Q: What is the starting design, and how does it sit on its target?

A: It is a 63-residue minibinder against a SLAP domain-containing protein from Virgibacillus. The structures and their effects on binding are computed estimates, and none has been tested experimentally.

Q: Here is the target: MKQKLQFEPAWDKTISKRDRREIEQTFDSLISLPKSGIHFSLLRQAKNYQNSLLLTVLIHNRNSEPFVFDNPVLQYRMDDLIFARHAFVFSYTIPKKTSLPWTFIFPAGTYTEQATRLQGKLEIAARLA

And the starting binder: MIKVEFTYKGKTKVADLDDEDFYEFFEDGMLVRFAKNELKDGVDEVEIEDEDGDILTAKKIKQ

This is the structural model for those sequences.
């Protein structure tokens, strides 16, 4: 089954033609990702005046089954170092073999400034007790 | 109907908060999307810094 790029209705109405082209190009690069699992491709990062880190990504479900996000902990890692980590209030089911854009917000104090300058990896982390 | 003044990289545009077409006006519609989401969440004024250090500002215009 072929990977599908999907936009939620609100996204489809609020992105420019230039943004859509960039998202589609990033989607086409998915062949460099592992052929299973959940992966993230970075599209944009920004900071607001409260110093929250705003990350827009493509979420890739490369599995042959739907994946259920249920308040995940996400982390930004390079090698063995963690530069950002936050538990998100986020519940969503991503269909099998589907990629879609999503925005995550890391509040101040959950990321280091190196996270904004490094080519690391966003991933789902194990939940801690 | 909420009017918003957006400013980014020396360009300024006044648009309705729900206007879909002004994303083409700015280089980075995803950055504009960040600002709109905060404005819809009840914030009256937003400041977003991009990766290069340039600032997008967005302010609701009240009557």
């Amino acid at each position: 089954m072929k990977q599908k790029l999907q936009f939620e209705p609100a996204w489809d109405k609020t992105i420019s033609k230039r943004d859509r082209r960039e998202i589609e190009q990033t989607f086409d690069s998915l062949i460099s990702l592992p052929k299973s699992g959940i992966h993230f491709s970075l599209l944009r990062q920004a900071k607001n005046y409260q110093n929250s880190l705003l990350l827009t990504v493509l979420i890739h479900n490369r599995n042959s089954e739907p994946f259920v996000f249920d308040n995940p902990v996400l982390q930004y890692r390079m090698d063995d170092l963690i530069f950002a980590r936050h538990a998100f209030v986020f519940s969503y089911t991503i269909p099998k073999k589907t990629s879609l854009p999503w925005t995550f917000i890391f509040p101040a104090g959950t990321y280091t400034e190196q996270a904004t300058r490094l080519q690391g990896k966003l991933e789902i982390a194990a939940r801690l007790a | 109907m909420i009017k918003v003044e957006f400013t980014y990289k020396g360009k300024t545009k006044v648009a309705d908060l729900d206007d879909e077409d002004f994303y083409e006006f700015f280089e980075d519609g995803m950055l504009v999307r960040f600002a709109k989401n905060e404005l819809k969440d009840g914030v009256d004024e937003v400041e977003i810094e991009d990766e290069d250090g340039d600032i997008l500002t967005a302010k609701k215009i009240k009557q």

Which parts meet?

A: The binder's first helix lies along target residues K13 to K17, and the following loop makes salt bridges from E27 to target R18 and from D28 to target R44. On the second helix, M30 packs against target D19, I23, L43 and R44, R33 meets target W11 and T14, and F34 rests on target A46, L54, T56 and T103. The binder's third strand pairs with the target backbone, E47 with target Y49 and E49 with target K47.

Q: What does G29Y do?

A: The predicted effect is strongly negative. Binder G29, on the second helix, hydrogen-bonds through its backbone to target D19. With tyrosine there, no reliable binding arrangement emerges. Glycine probably allows a close approach that a large side chain disturbs. The starting design remains the working design.

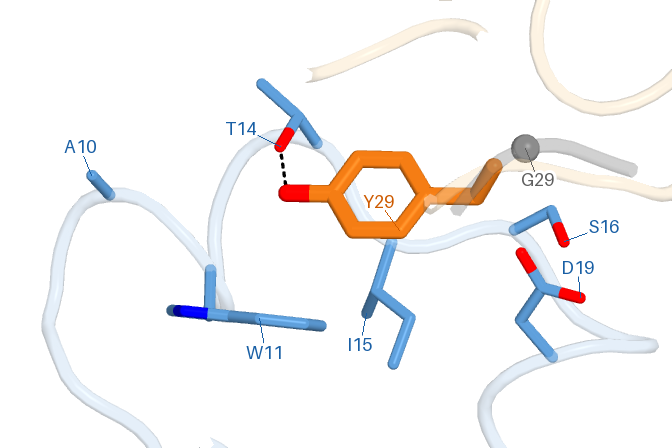
G29Y near target W11, T14, I15 and D19, with the old side chain in gray, the new one in orange and target residues in blue. Only one of the repeated predictions is pictured each time, with dashes for its possible hydrogen bonds; the text follows the consensus of the predictions, so the two can differ.

Q: What about E20S?

A: This change has a positive predicted effect. The glutamate on the binder's first helix packs against target K13, whereas serine only grazes it, and binder F34 gains contact with target L55. Giving up an acid beside a lysine is not an obvious benefit, but the smaller residue may let the binder settle differently. E20S enters the working design.

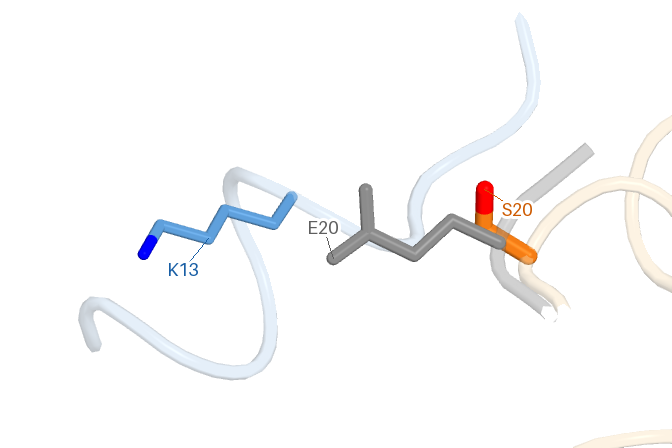
E20S beside target K13.

Q: How does G29K with M30R fare?

A: The predicted effect is sharply negative, and the pair is dropped. Both original residues offer backbone hydrogen bonds to target D19, and M30 also packs against target D19, L43 and R44. The candidate has no trustworthy placement to compare. Crowding at binder position 29 or a positive charge beside target R44 could be responsible, but the two cannot be separated.

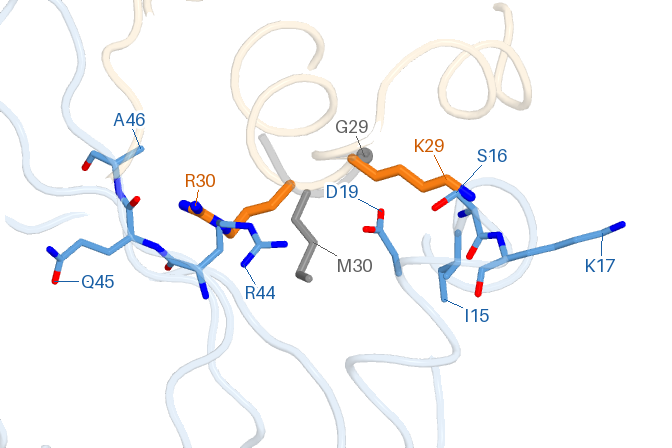
G29K and M30R laid onto the earlier design's pose, near target I15, D19 and R44.

Q: And V46A with E47I, on the binder's third strand?

A: Together they have a positive predicted effect. Neither valine nor alanine at position 46 steadily touches the target. I47 keeps the backbone pairing with target Y49 and now also packs against it, plausibly because isoleucine suits both a strand and an aromatic neighbor. Binder F34 gains target T56, while hydrogen bonds from binder E27 to target R18 and binder E51 to target Q45 disappear. Neither change can be credited alone, and both carry forward.

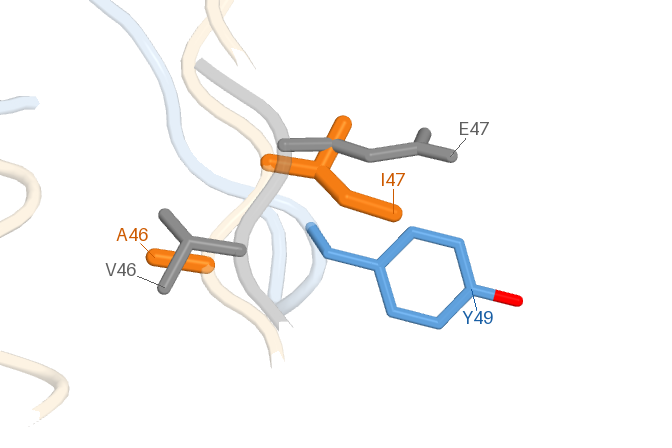
V46A and E47I, with target Y49.

Q: What happens with D50Y on the same strand?

A: The predicted effect is large and negative. Binder D50 only brushes target A46, while tyrosine packs against target R44, and binder F34 loses target L55. The ring may intrude on an arginine that binder D28 and M30 already engage. The working design keeps D50.

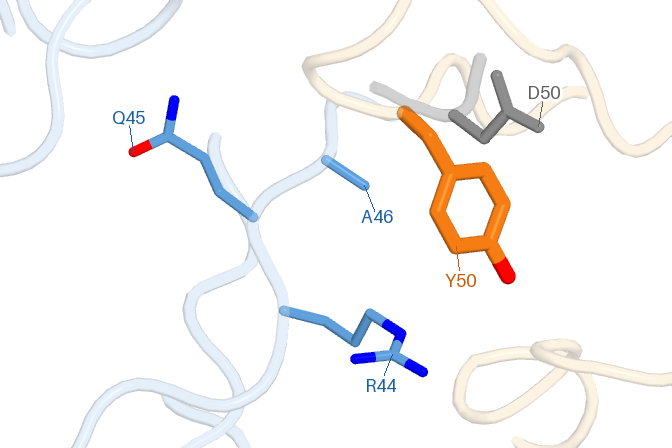
D50Y near target R44, Q45 and A46.

Q: What comes of D28E with R33W?

A: The predicted effect is strongly negative, so neither is kept. In the binder's loop, E28 retains the salt bridge to target R44 and remains near the like-charged target D19, but no longer packs on R44. On the second helix, tryptophan lies against target T14 without R33's hydrogen bond to it or its packing on target W11. Binder F34 also loses target R44, L55 and T56. Either change could contribute.

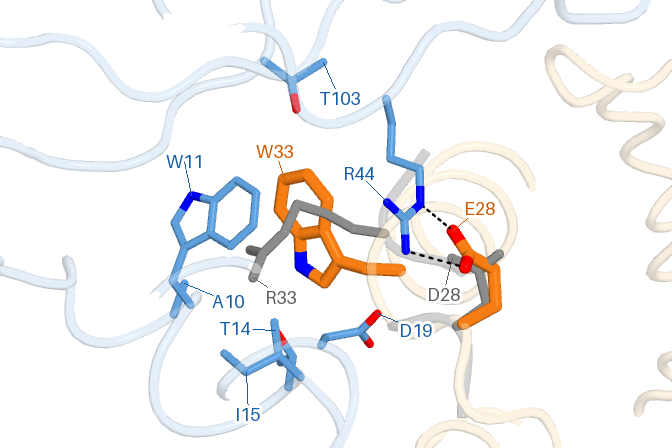
D28E and R33W near target W11, T14, D19 and R44.

Q: How about E27R with F34A?

A: This candidate's predicted effect is heavily negative. Binder F34 covers target R44, A46, L54, L55, T56 and T103, whereas alanine scarcely reaches L54, which binder I48 also loses. R27 puts a positive charge near target R18, where glutamate makes only light contact. Uncovering a largely nonpolar patch and adding repulsion are both plausible costs, and both changes are discarded.

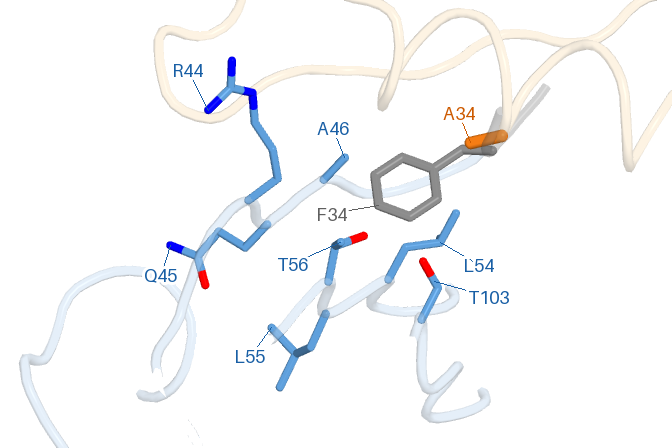
F34A with target R44, A46, L54, L55, T56 and T103.

Q: What does G29F do?

A: Its predicted effect is negative. Phenylalanine keeps the backbone hydrogen bond to target D19 and adds packing on target W11, T14, I15 and D19. However, binder E24 loses its hydrogen bond to the backbone of target K17, and binder M30 loses its bond to D19. A ring can evidently be accommodated, but apparently at its neighbors' expense. Glycine stays.

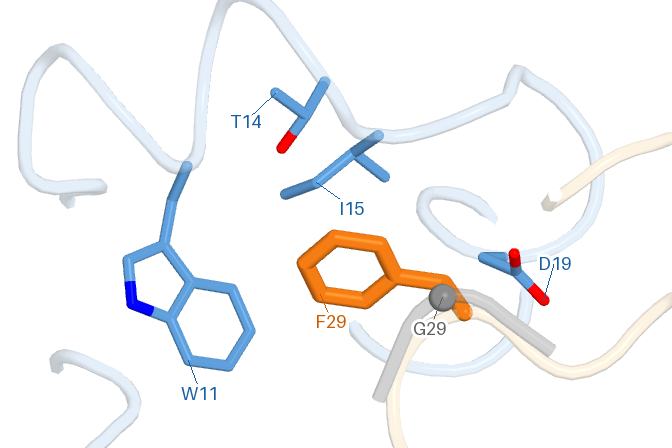
G29F among target W11, T14, I15 and D19.

Q: And M30F, one position along?

A: Here the predicted effect is positive. Phenylalanine keeps methionine's packing on target W11, D19, I23, L43 and R44 and extends it to target T56, though the backbone hydrogen bond to D19 goes. Binder F26 and E27 gain backbone hydrogen bonds to target R18, while binder F34 gives up R44. The broad, rigid ring probably fills this largely hydrophobic pocket better. M30F joins the working design.

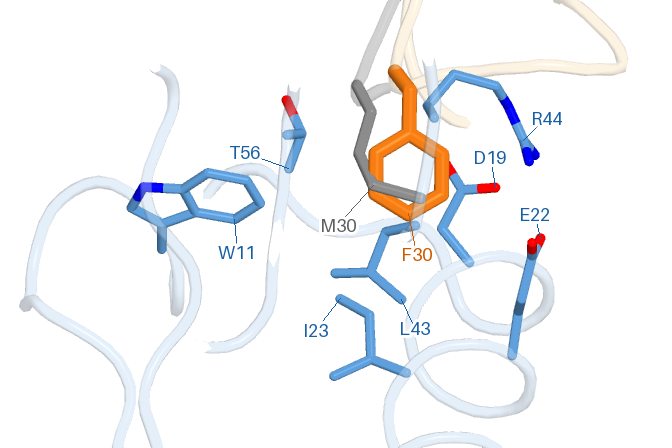
M30F among target W11, D19, I23, L43, R44 and T56.

Q: What does E27D do in the binder's loop?

A: The predicted effect is negative. E27 hydrogen-bonds through its backbone to target R18, while aspartate hardly touches that residue. The charge is the same, so side-chain length or a shift in the loop's preferred shape may matter. The working design keeps glutamate.

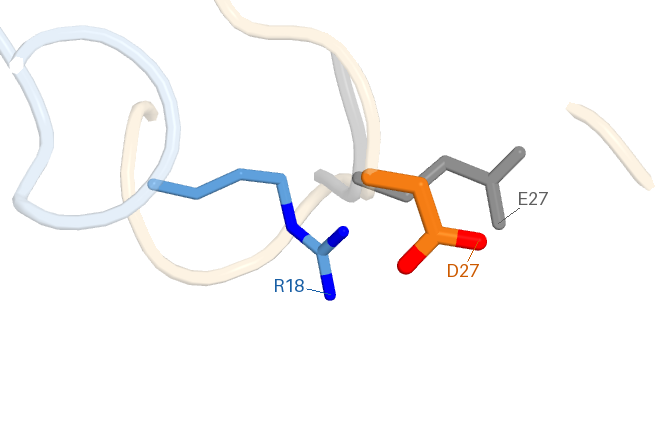
E27D beside target R18.

Q: What about I2T, near the binder's N-terminus?

A: It has a negative predicted effect and is not adopted. Neither residue makes steady contact with the target, yet binder F26 loses its backbone hydrogen bond to target R18. Direct contacts do not explain this, although a more polar residue might subtly alter the binder's own packing.

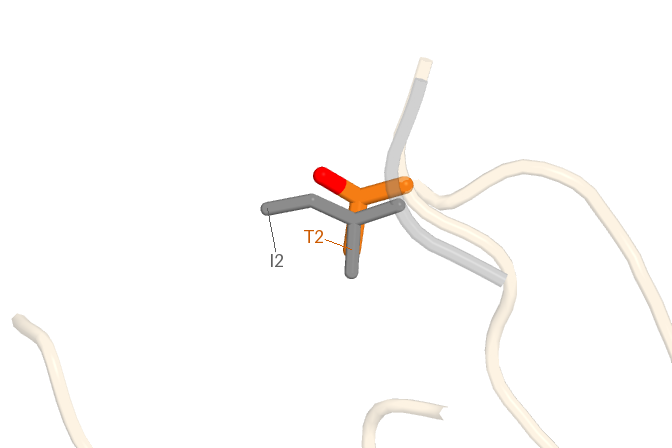
I2T, with no target residue close enough to be drawn.

Q: How does E24Q turn out?

A: The predicted effect is negative. Glutamine on the binder's first helix still packs against target S16 but lacks glutamate's hydrogen bond to the backbone of target K17. The bond from binder F26 to target R18 also goes. A carboxylate accepts hydrogen bonds more strongly than a neutral amide, which may be why E24 suits this spot. It stays.

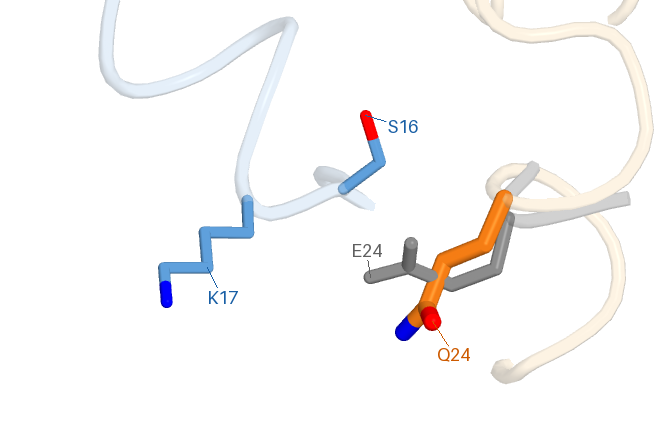
E24Q beside target S16 and K17.

Q: And E27D combined with F34Y?

A: For the pair, the predicted effect is negative. Binder D27 keeps the backbone hydrogen bond to target R18 this time. Tyrosine retains F34's packing on target A46, L54 and T103 and adds a hydrogen bond to target T56, so the contacts reveal no loss. Since E27D is unfavorable alone, the tyrosine's own contribution is unclear. Neither is kept.

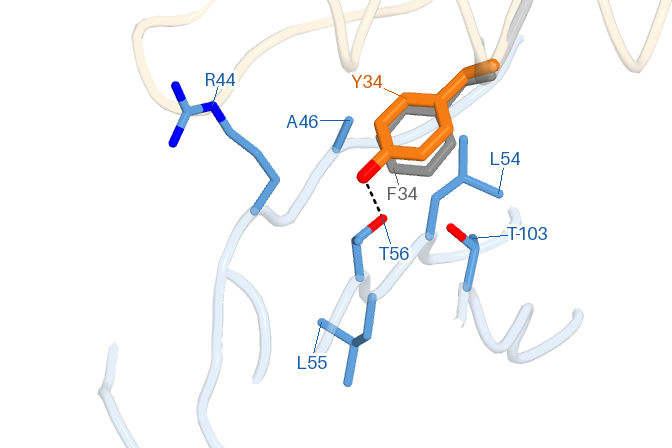
F34Y with target A46, L54, T56 and T103.

Q: What follows from Y23R with E51Q?

A: The predicted effect is strongly negative. Binder Y23, on the first helix, packs on target T14 and makes a backbone hydrogen bond to target R18. Arginine instead runs along target K13 to S16 and bonds to the backbone of target D12, losing the R18 link. In a binder loop, Q51 retains little of E51's packing on target Q45. Hydrogen bonds from binder F26 to target R18 and binder R33 to the target T14 backbone also vanish. The new contacts seem a poor exchange, though neither change can be singled out, and both are dropped.

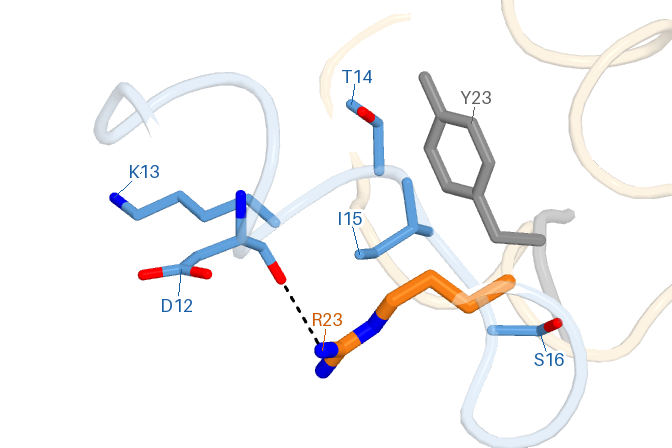
Y23R along target D12, K13, T14, I15 and S16.

Q: What about V14I with E27D?

A: Their predicted effect is negative. Binder position 14, on the second strand, has no steady target contact with either side chain. D27 again loses the backbone hydrogen bond to target R18. This resembles E27D alone and says little about V14I. The working design is unchanged.

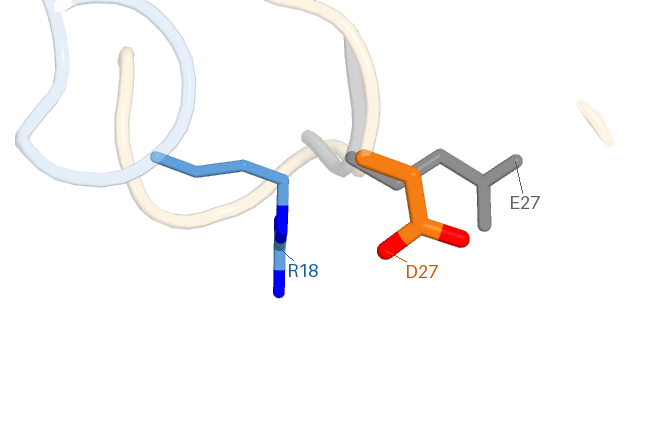
E27D next to target R18.

Q: What does R33H do?

A: A large negative effect is predicted. Binder R33 packs on target W11 and hydrogen-bonds to both the side chain and backbone of target T14. Histidine keeps the packing and the side-chain bond but misses the backbone. Binder Y23 gains target S16, and binder F26 loses its bond to target R18. Histidine probably lacks the reach and multiple hydrogen-bond donors of arginine, which is retained.

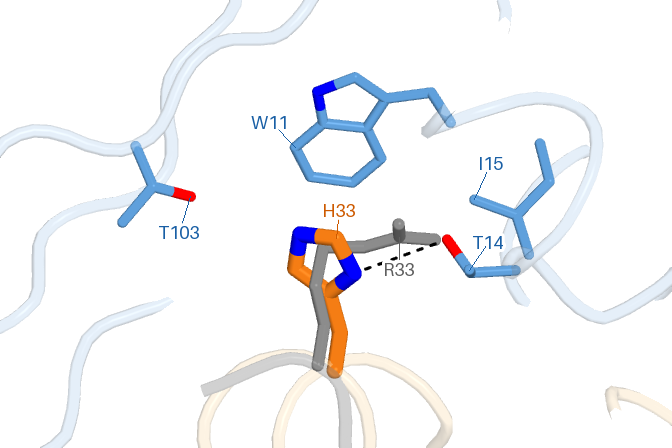
R33H near target W11, T14, I15 and T103.

Q: And R33N?

A: The predicted effect is negative, though less so than with histidine. Asparagine bonds to the backbone of target T14 but loses the side-chain bond and the packing on target W11. Binder Y23 gains target I15, while binder F26 loses its bond to target R18 and binder D28 its packing on target R44. Keeping the bond to T14's backbone may soften the cost, but arginine stays.

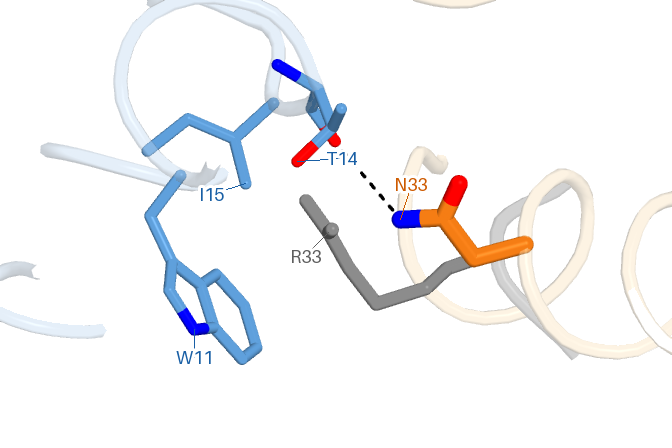
R33N near target W11, T14 and I15.

Q: How does R33W behave on its own?

A: Its predicted effect is strongly negative. Tryptophan packs on target T14 but makes neither hydrogen bond and loses target W11. Binder E51 gains backbone pairing with target Q45, while the F26 bond to target R18 and D28 packing on target R44 disappear. Bulk seems no substitute for arginine's polar contacts, and this change could account for much of the earlier result with D28E. It is discarded.

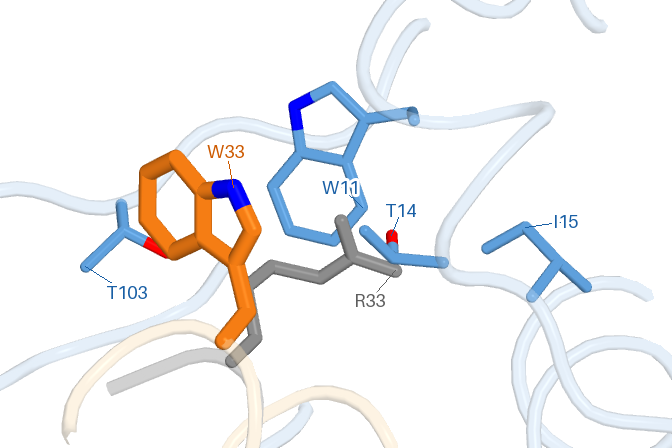
R33W near target W11, T14, I15 and T103.

Q: What happens with E27N?

A: The predicted effect is negative. Asparagine keeps the backbone hydrogen bond to target R18, but neighboring binder F26 loses its own. Like aspartate, it is shorter than glutamate and may reshape the loop, and it also removes a negative charge near the arginine. E27 is retained.

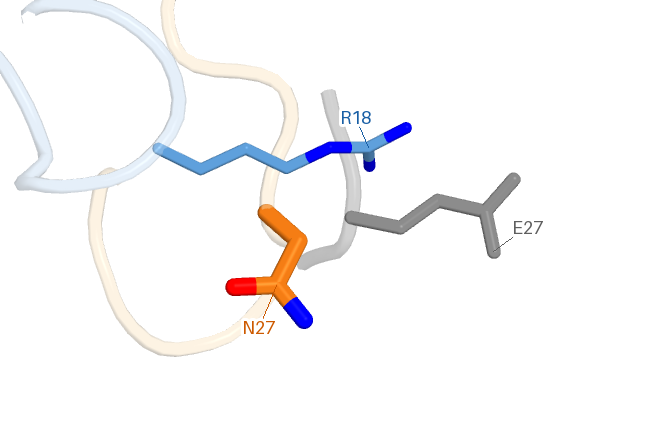
E27N beside target R18.

Q: Which design comes out best overall?

A: The working design carrying E20S, M30F, V46A and E47I, whose predicted gain over the start is large and whose interface is modeled with confidence.

Its sequence is: MIKVEFTYKGKTKVADLDDSDFYEFFEDGFLVRFAKNELKDGVDEAIIEDEDGDILTAKKIKQ

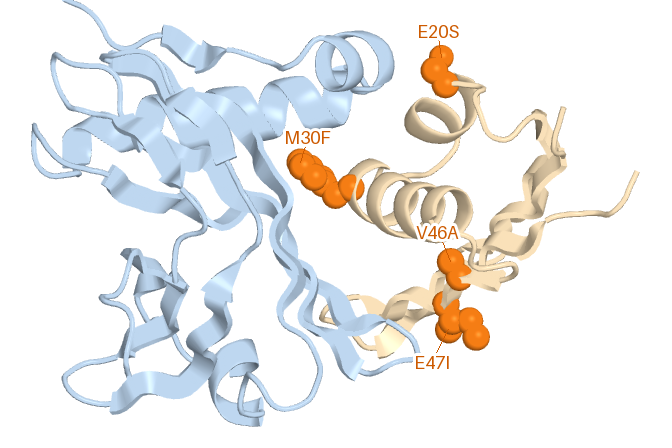
The whole final complex, with the target in pale blue, the binder in pale orange and the side chains that differ from the start as orange spheres.

Q: So what does this target want from a binder?

A: The predictions favor an aromatic center: binder F30 in the pocket around target W11, I23, L43 and T56, and binder F34 over target A46, L54 and T103. Beside them they favor glycine at binder position 29, close to target D19, and arginine at 33, which spans target W11 and both the side chain and backbone of target T14.

Around that center, the favored design has binder E24 bonding to the backbone of target K17, D28 pairing with target R44, and the backbones of Y23, F26 and E27 holding target R18. Binder I47 and E49 pair with target Y49 and K47, with the isoleucine adding packing, although its benefit is seen only together with V46A. A small serine is preferred to glutamate at binder position 20.

The predictions disfavor large side chains at binder position 29, tyrosine at 50, replacing R33, shortening E27, neutralizing E24 and putting threonine at 2. Extra contacts tend not to help when they come at the cost of the hydrogen bonds to target T14, K17 and R18.